# Designing a nanobody against an Acidobacteriota nucleotidyltransferase domain

The target was a nucleotidyltransferase domain-containing protein from an Acidobacteriota bacterium.

Target sequence: MKKNAKEIQSLCRQIVENFNPQKIILFGSHAYGKPNEDSDVDLLVIMPFEGDNAYKGVEILLSLKTKIPLDLLVRTSEQVGARIEMEDFFMREIMEQGKVLYESDNARMG

Starting nanobody, numbered sequentially rather than by an antibody scheme: QVQLQESGGGLVQPGGSLRLSCAASGSISSINLMGWYRQTPGNQRELVATIFTDGKALYADSLKGRFTISRENAENTVYLQMNSLKPEDTAIYYCKYLGFERGGGPDSYWGQGTQVTVSS

Computed backbone of the complex, before any changes:
């Protein structure tokens, strides 16, 4: 396990228990870079929801008990798919190089 | 891009108070979180407090009651009122900005930090 591994596992568990996501992916320096003591943890949460991505992201963030710096993106699977079709480099990098921390049985085959 | 400027740090006696300020400038999203983390040498940055654009705040459990975060949205500025300061509050305090739905990449930024020293 890499830097912050226990806290990352705790964050993943909290999100799974409270929001029942389809997938959680670790990206950024903790996934494919060299994290240091000041590096943010970067998570992408893929789940169904309606409304503004930002309000859903805040809802999740405010529910978490954590001390470490966390950047959280929340997207529906349709939003991720649309970005991949547009060849969005940022989303493609996450999906190709990110570390899948959680995937529900229902989401595995897409 | 977002730039963050902290101010208000300094030297204070135990039991004293300080008020930190962090002003954000640049391309500020209408929905964001701003807040404070602190760091001592050899340790990772730890949450102190963070506040959402609508005023909802989250505090580290050990600091609740002594520190209060507030924000002034018209100037994109957040404040941390620190009361009843103790030597263990000595740290570099960093402002953090997290914006939502700003486009492609991550939308988080850190300030340069301001030193708070609590000693007799």

All structures and binding effects described here were computed, and none was measured in an experiment.

## 1. K96W, G104F and P106M

Modelled with the target, the K96W, G104F and P106M candidate seemed a far weaker binder than the starting design. In the binder's CDR3, K96 had formed salt bridges with target D40 and D71, P106 had rested against target F27 and F90, and G104 had grazed F90. No reliable pose emerged. Losing the positive charge beside those aspartates was a plausible cause, though not an isolated one.

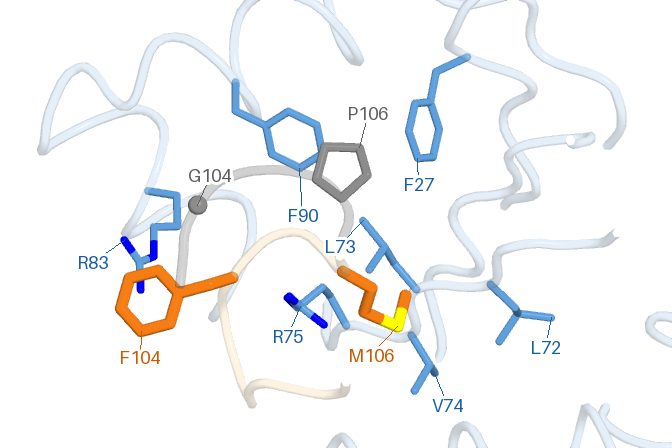
P106M and G104F overlaid on the earlier pose near target F27, R75 and F90, with old side chains gray, new ones orange and target residues blue. The close-ups each come from a single predicted structure, whose polar contacts are dashed; the discussion ignores those that don't recur across predictions.

## 2. K96H, F100I and S108Y

The predicted outcome of K96H, F100I and S108Y was a large loss of target engagement, and the model could not place the binder with confidence. Histidine is shorter than lysine and mostly neutral, while tyrosine is much bulkier than S108, which had hydrogen-bonded to target D40 and D71. Isolated effects were unknown, and F100I also removed a ring that had covered target A54, G57, V58 and L61.

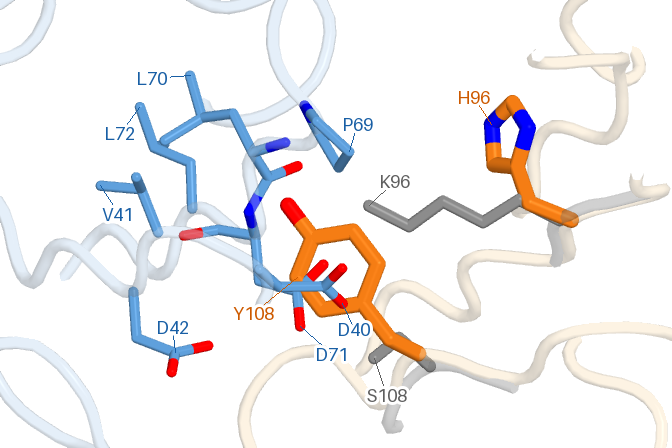
S108Y and K96H overlaid on the earlier pose near target D40, D42 and D71.

## 3. G103Y

Our model suggested that G103Y enhanced recognition of the target. The CDR3 glycine had made no lasting contact, whereas tyrosine hydrogen-bonded to target N53 and lay against R75 and R83. Aromatic rings sit well against arginine side chains, which probably helped. Binder R102 also gained a backbone hydrogen bond with target R75, although binder F52 left target Y55. This candidate became the current lead.

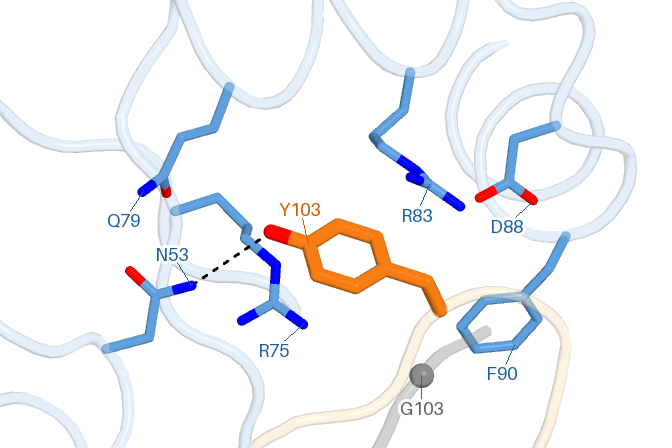
G103Y with target N53, R75 and R83.

## 4. I31N

For I31N, the predicted binding outlook was strongly negative. In CDR1, isoleucine had packed against target A54 and Y55, and with asparagine there was no dependable pose. The polar amide may have given up hydrophobic contact that this particular background needed.

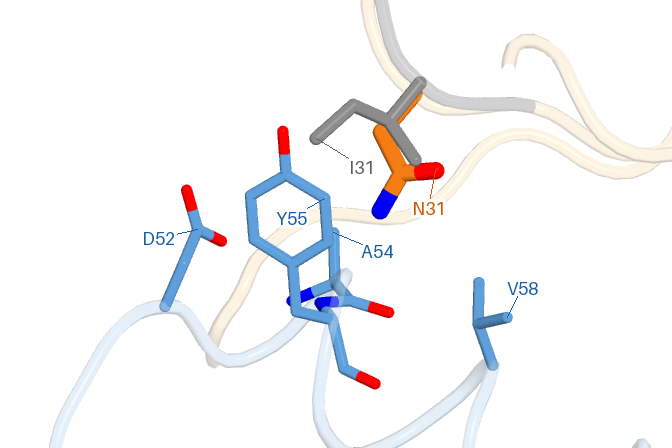
I31N overlaid on the earlier pose near target A54, Y55 and V58.

## 5. I31N, L98M and F100Y

The candidate with I31N, L98M and F100Y appeared in the model to be a stronger binder, and it became the current lead. Binder N31 kept contact with target A54, M98 lay against target D71 as leucine had, and Y100 held target A54 and V58 but not G57 or L61. Binder F52 gained target A54 and Y55, perhaps compensating for the missing isoleucine.

Hydrogen bonds from binder K96 and R102 to target L70 and R75, respectively, disappeared. The contacts did not clearly explain the gain, but the effect of I31N evidently depended on its companions.

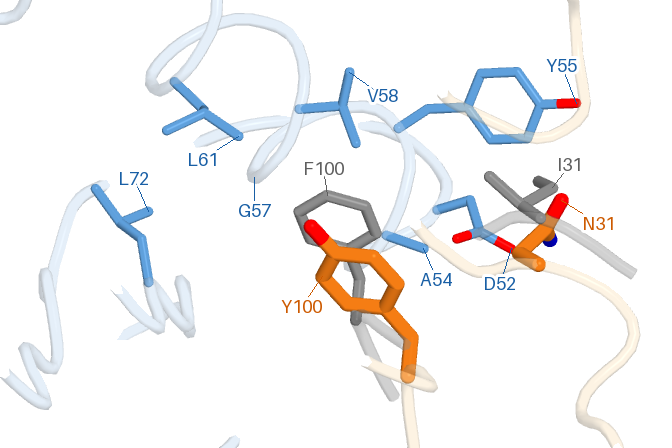
F100Y and I31N with target A54, Y55, V58 and L61.

## 6. G105P

G105P brought a large predicted loss in engagement. Glycine had only brushed target L73 and F90, and proline packed against F90, but the whole binder shifted. Its L33 and Y37 left target L61 and P69, while its L47 picked up target L61 and L62. Proline restricts the backbone, and in this version of CDR3 that may have disturbed the wider fit.

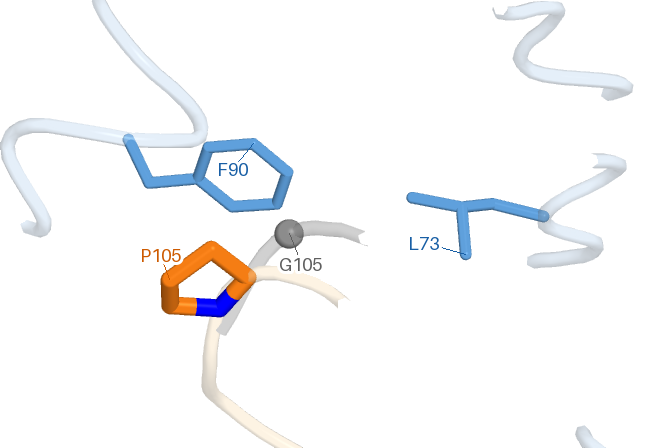
G105P with target L73 and F90.

## 7. F52W, K56L and G104V

Modelling indicated that F52W, K56L and G104V severely hindered recognition, leaving no trustworthy pose. In CDR2, F52 had fitted against target A54, Y55 and V58, and K56 against target L62. G104 had skimmed target R75 and F90. A larger ring might have crowded the helix, or valine might have strained CDR3, but these effects could not be separated.

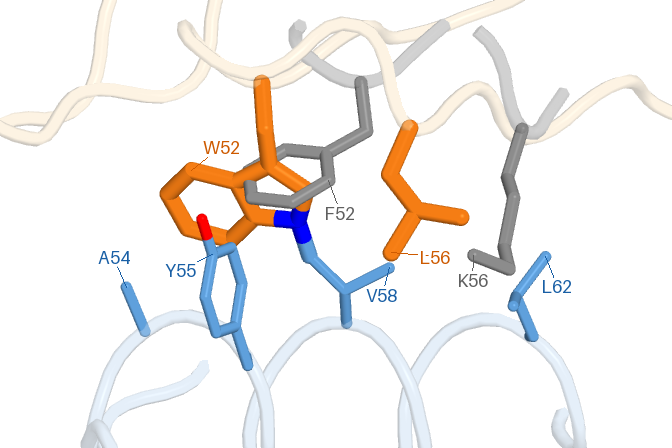
F52W and K56L with target A54, Y55, V58 and L62.

## 8. N31I, K96F and Y103W

With N31I, K96F and Y103W, the computed outlook for binding was very poor, and the binder's placement was uncertain. The mutations restored isoleucine beside target A54 and enlarged the ring that had leaned on target R83. They also removed the K96 salt bridges to target D40 and D71. Phenylalanine cannot balance those charges, making it a reasonable suspect.

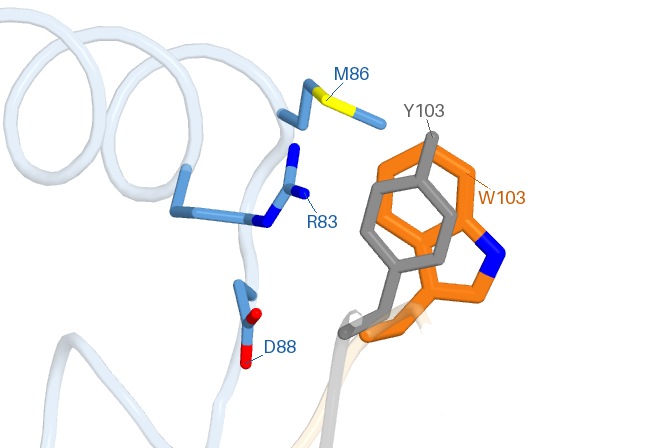
Y103W with target R83, M86 and D88.

## 9. Y103G

The modelled Y103G variant looked like a much weaker binder. Tyrosine had packed against target R83, whereas glycine scarcely reached R83 or D88, and binder L33 also lost target L61. This reversal mirrored candidate 3: in both backgrounds, a lone exchange at position 103 favored tyrosine over glycine.

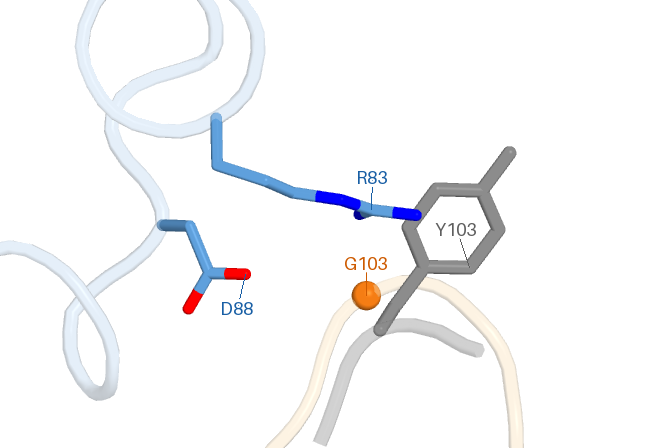
Y103G with target R83 and D88.

## 10. K56E, M98G and G105Y

The computed result of K56E, M98G and G105Y was a steep drop in engagement. Binder residue 56 moved from target L62 to Y55, and glycine at 98 gave up the packing on target D71. The new Y105 did settle against target F90. That contact apparently could not offset the accompanying changes, which included reversing a charge and emptying the space beside D71.

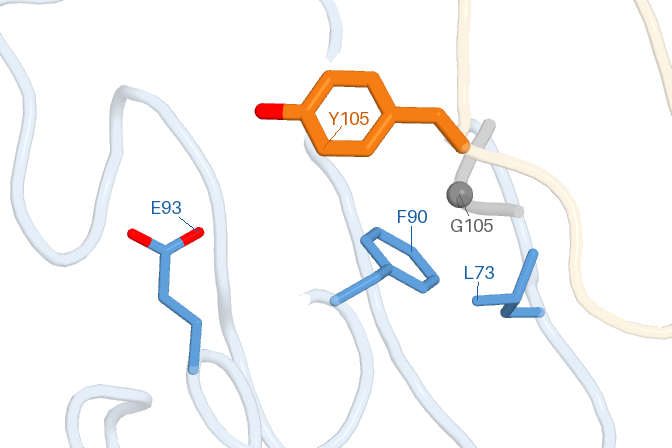
G105Y with target L73, F90 and E93.

## 11. D54F, K96L and Y100L

According to the model, D54F, K96L and Y100L greatly impaired recognition, and no convincing pose was found. Binder D54 had made only glancing contact with target Y55. The other mutations removed more: the salt bridges to target D40 and D71, and the ring over target A54 and V58. Leucine supplies neither a charge nor a flat aromatic face, so either could have mattered.

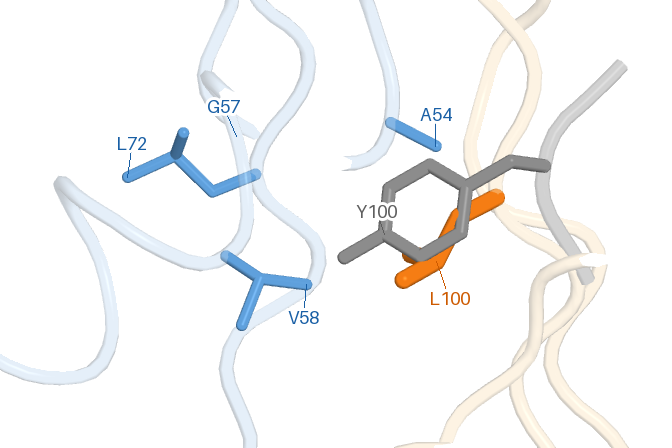
Y100L overlaid on the earlier pose near target A54, G57 and V58.

## 12. L58Y, Y103W and S108D

Predicted binding prospects for L58Y, Y103W and S108D were much worse, with no well-defined pose. Binder L58 had lightly touched target L61, L62 and L64, and Y103 had rested on target R83. Both became larger. S108D put a carboxylate where serine had hydrogen-bonded to target D71, so repulsion between like charges was one possible explanation.

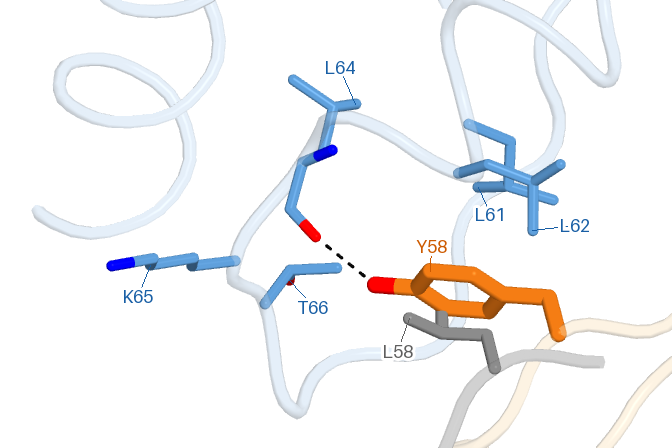
L58Y with target L61, L62 and L64.

## 13. F52H, A57G and Y100P

In the modelled complex, the F52H, A57G and Y100P variant seemed to bind far more weakly, and it adopted a different pose. Binder H52 met target D52 instead of A54, Y55 and V58, while P100 made no stable contact. Binder residue 57 traded a faint touch on target L62 for one on Y55. Replacing both large rings probably removed the binder's hold on this helix.

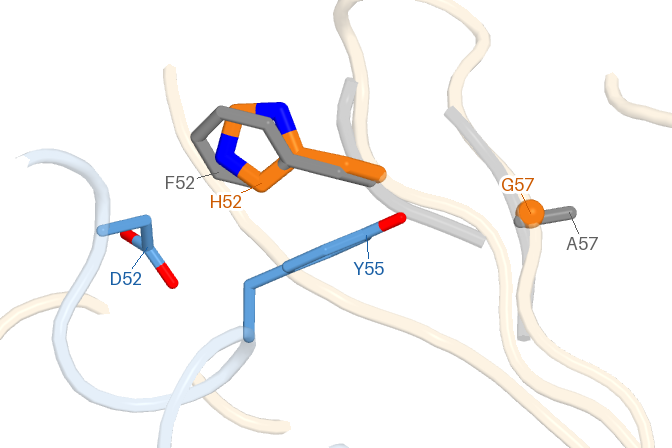
F52H and A57G near target D52 and Y55, with the old binder overlaid on the new pose.

## 14. D54T, Y103V and G104S

D54T, Y103V and G104S led to a major predicted loss of engagement. Binder T54 remained marginal at target Y55, as did S104 at target F90. The short V103 hardly reached target R83, consistent with the value of tyrosine there. Binder P106 also came away from target F27, D71 and L73, suggesting that the disturbance spread along CDR3.

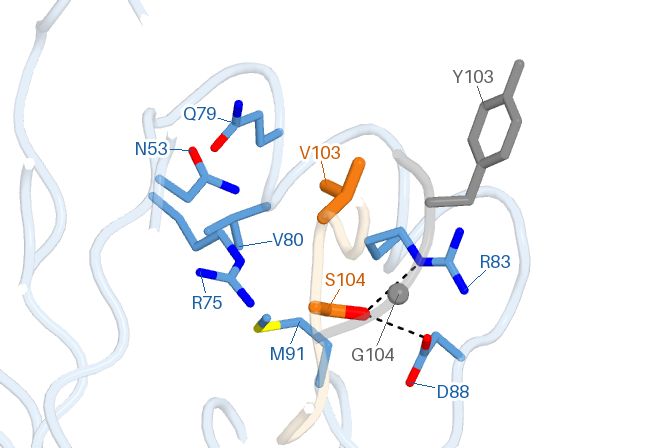
Y103V and G104S near target R75, R83 and D88, with the old binder overlaid on the new pose.

## 15. F52L, A57N and Y100K

Our model suggested that F52L, A57N and Y100K sharply reduced recognition, and it offered no secure pose. Binder A57 had been peripheral, just reaching target L62. As in candidate 13, both rings on target A54 and V58 were replaced, this time with a charged residue at 100 that seemed ill suited to so nonpolar a surface.

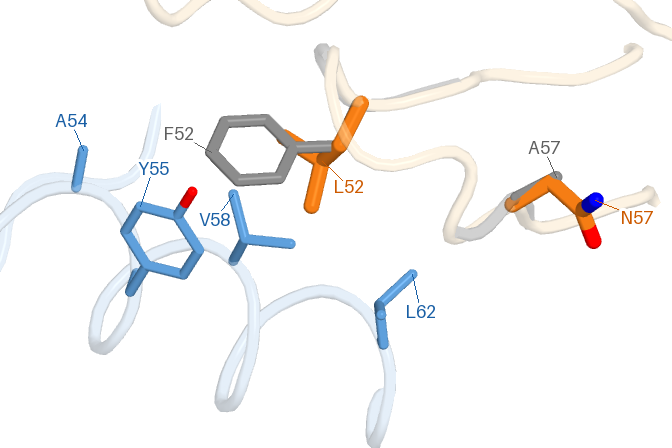
F52L and A57N overlaid on the earlier pose near target Y55, V58 and L62.

## 16. S29F, E101S and G105P

For S29F, E101S and G105P, the predicted binding outlook was positive, and this candidate became the current lead. Binder P105 packed against target F90, while P106 relinquished that contact. Residue 29 in CDR1 had no steady target contact before or after, and residue 101 still only grazed target R75.

G105P alone had fared badly in candidate 6, so S29F, E101S or both presumably helped the loops accommodate it. The contacts did not reveal how.

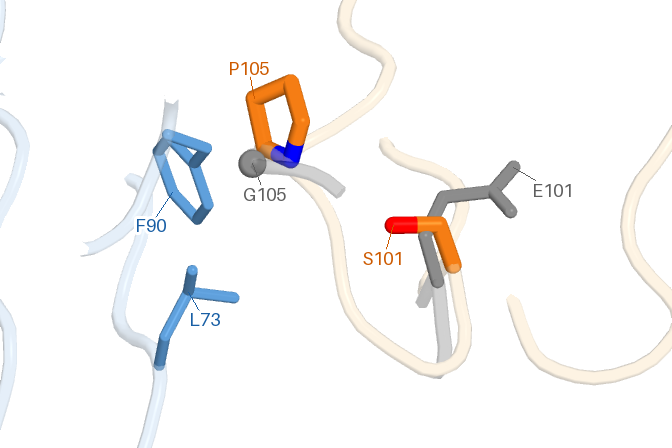
G105P and E101S, shown with target L73 and F90.

## 17. D54S, G104D and P105R

The D54S, G104D and P105R candidate was modelled as a far weaker binder. Its local contacts looked attractive: binder S54 hydrogen-bonded to target Y55 where aspartate had packed, D104 formed salt bridges with target R75 and R83, and R105 stayed against target F90. However, the pose shifted, and binder N31, L33 and Y37 lost target A54, L61 and P69, respectively. The new polar contacts apparently did not make up for that packing.

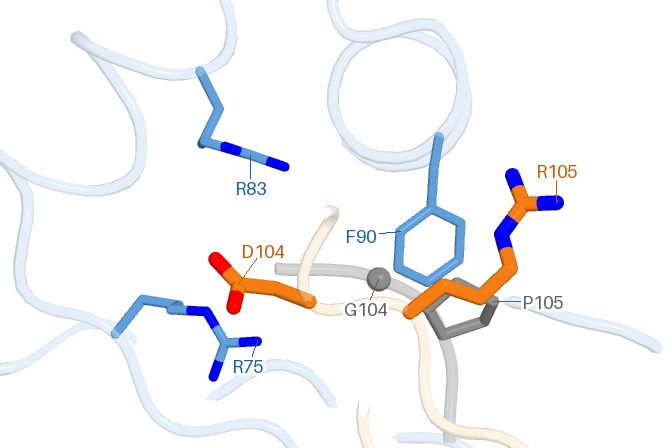
G104D and P105R with target R75, R83 and F90.

## The final design

Candidate 16 was the best overall, with a confidently modelled interface and much better predicted binding than the start. It carried S29F, I31N, L98M, F100Y, E101S, G103Y and G105P.

Final sequence: QVQLQESGGGLVQPGGSLRLSCAASGSIFSNNLMGWYRQTPGNQRELVATIFTDGKALYADSLKGRFTISRENAENTVYLQMNSLKPEDTAIYYCKYMGYSRYGPPDSYWGQGTQVTVSS

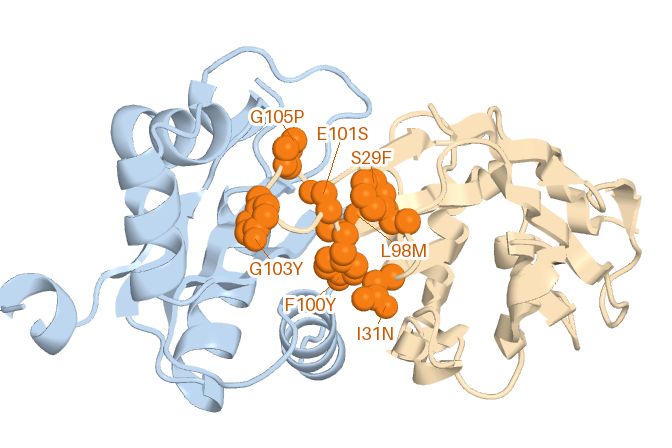
The final complex, with the target pale blue, the binder pale orange and side chains that differ from the start as orange spheres.

## What this target wants from a binder

The predictions favored tyrosine at binder position 103, against target R83, the only gain traced to a single mutation. At target D40 and D71, they favored the positive K96, supported by hydrogen bonds from binder S108 and W110. On the helix bearing target A54, Y55 and V58, they favored aromatic rings at binder 52 and 100. Every candidate that replaced K96, or put a nonaromatic residue at 100, fared much worse, although each carried other mutations too.

The leads also kept binder L33 on target L61, Y37 on target P69, R45 paired with target D38 and L47 bonded to the backbone of target K67. The final design added to this a proline at 105 on target F90, beside binder P106 on target F27 and L73. P105 and N31 were favored only in combination with other changes.

The predictions argued against stripping side chains from binder 98 or 103, placing an acid at 108 and replacing G104, though only the change at 103 was tested alone. They also disfavored new local contacts that came with a shift of the whole binder away from its established packing.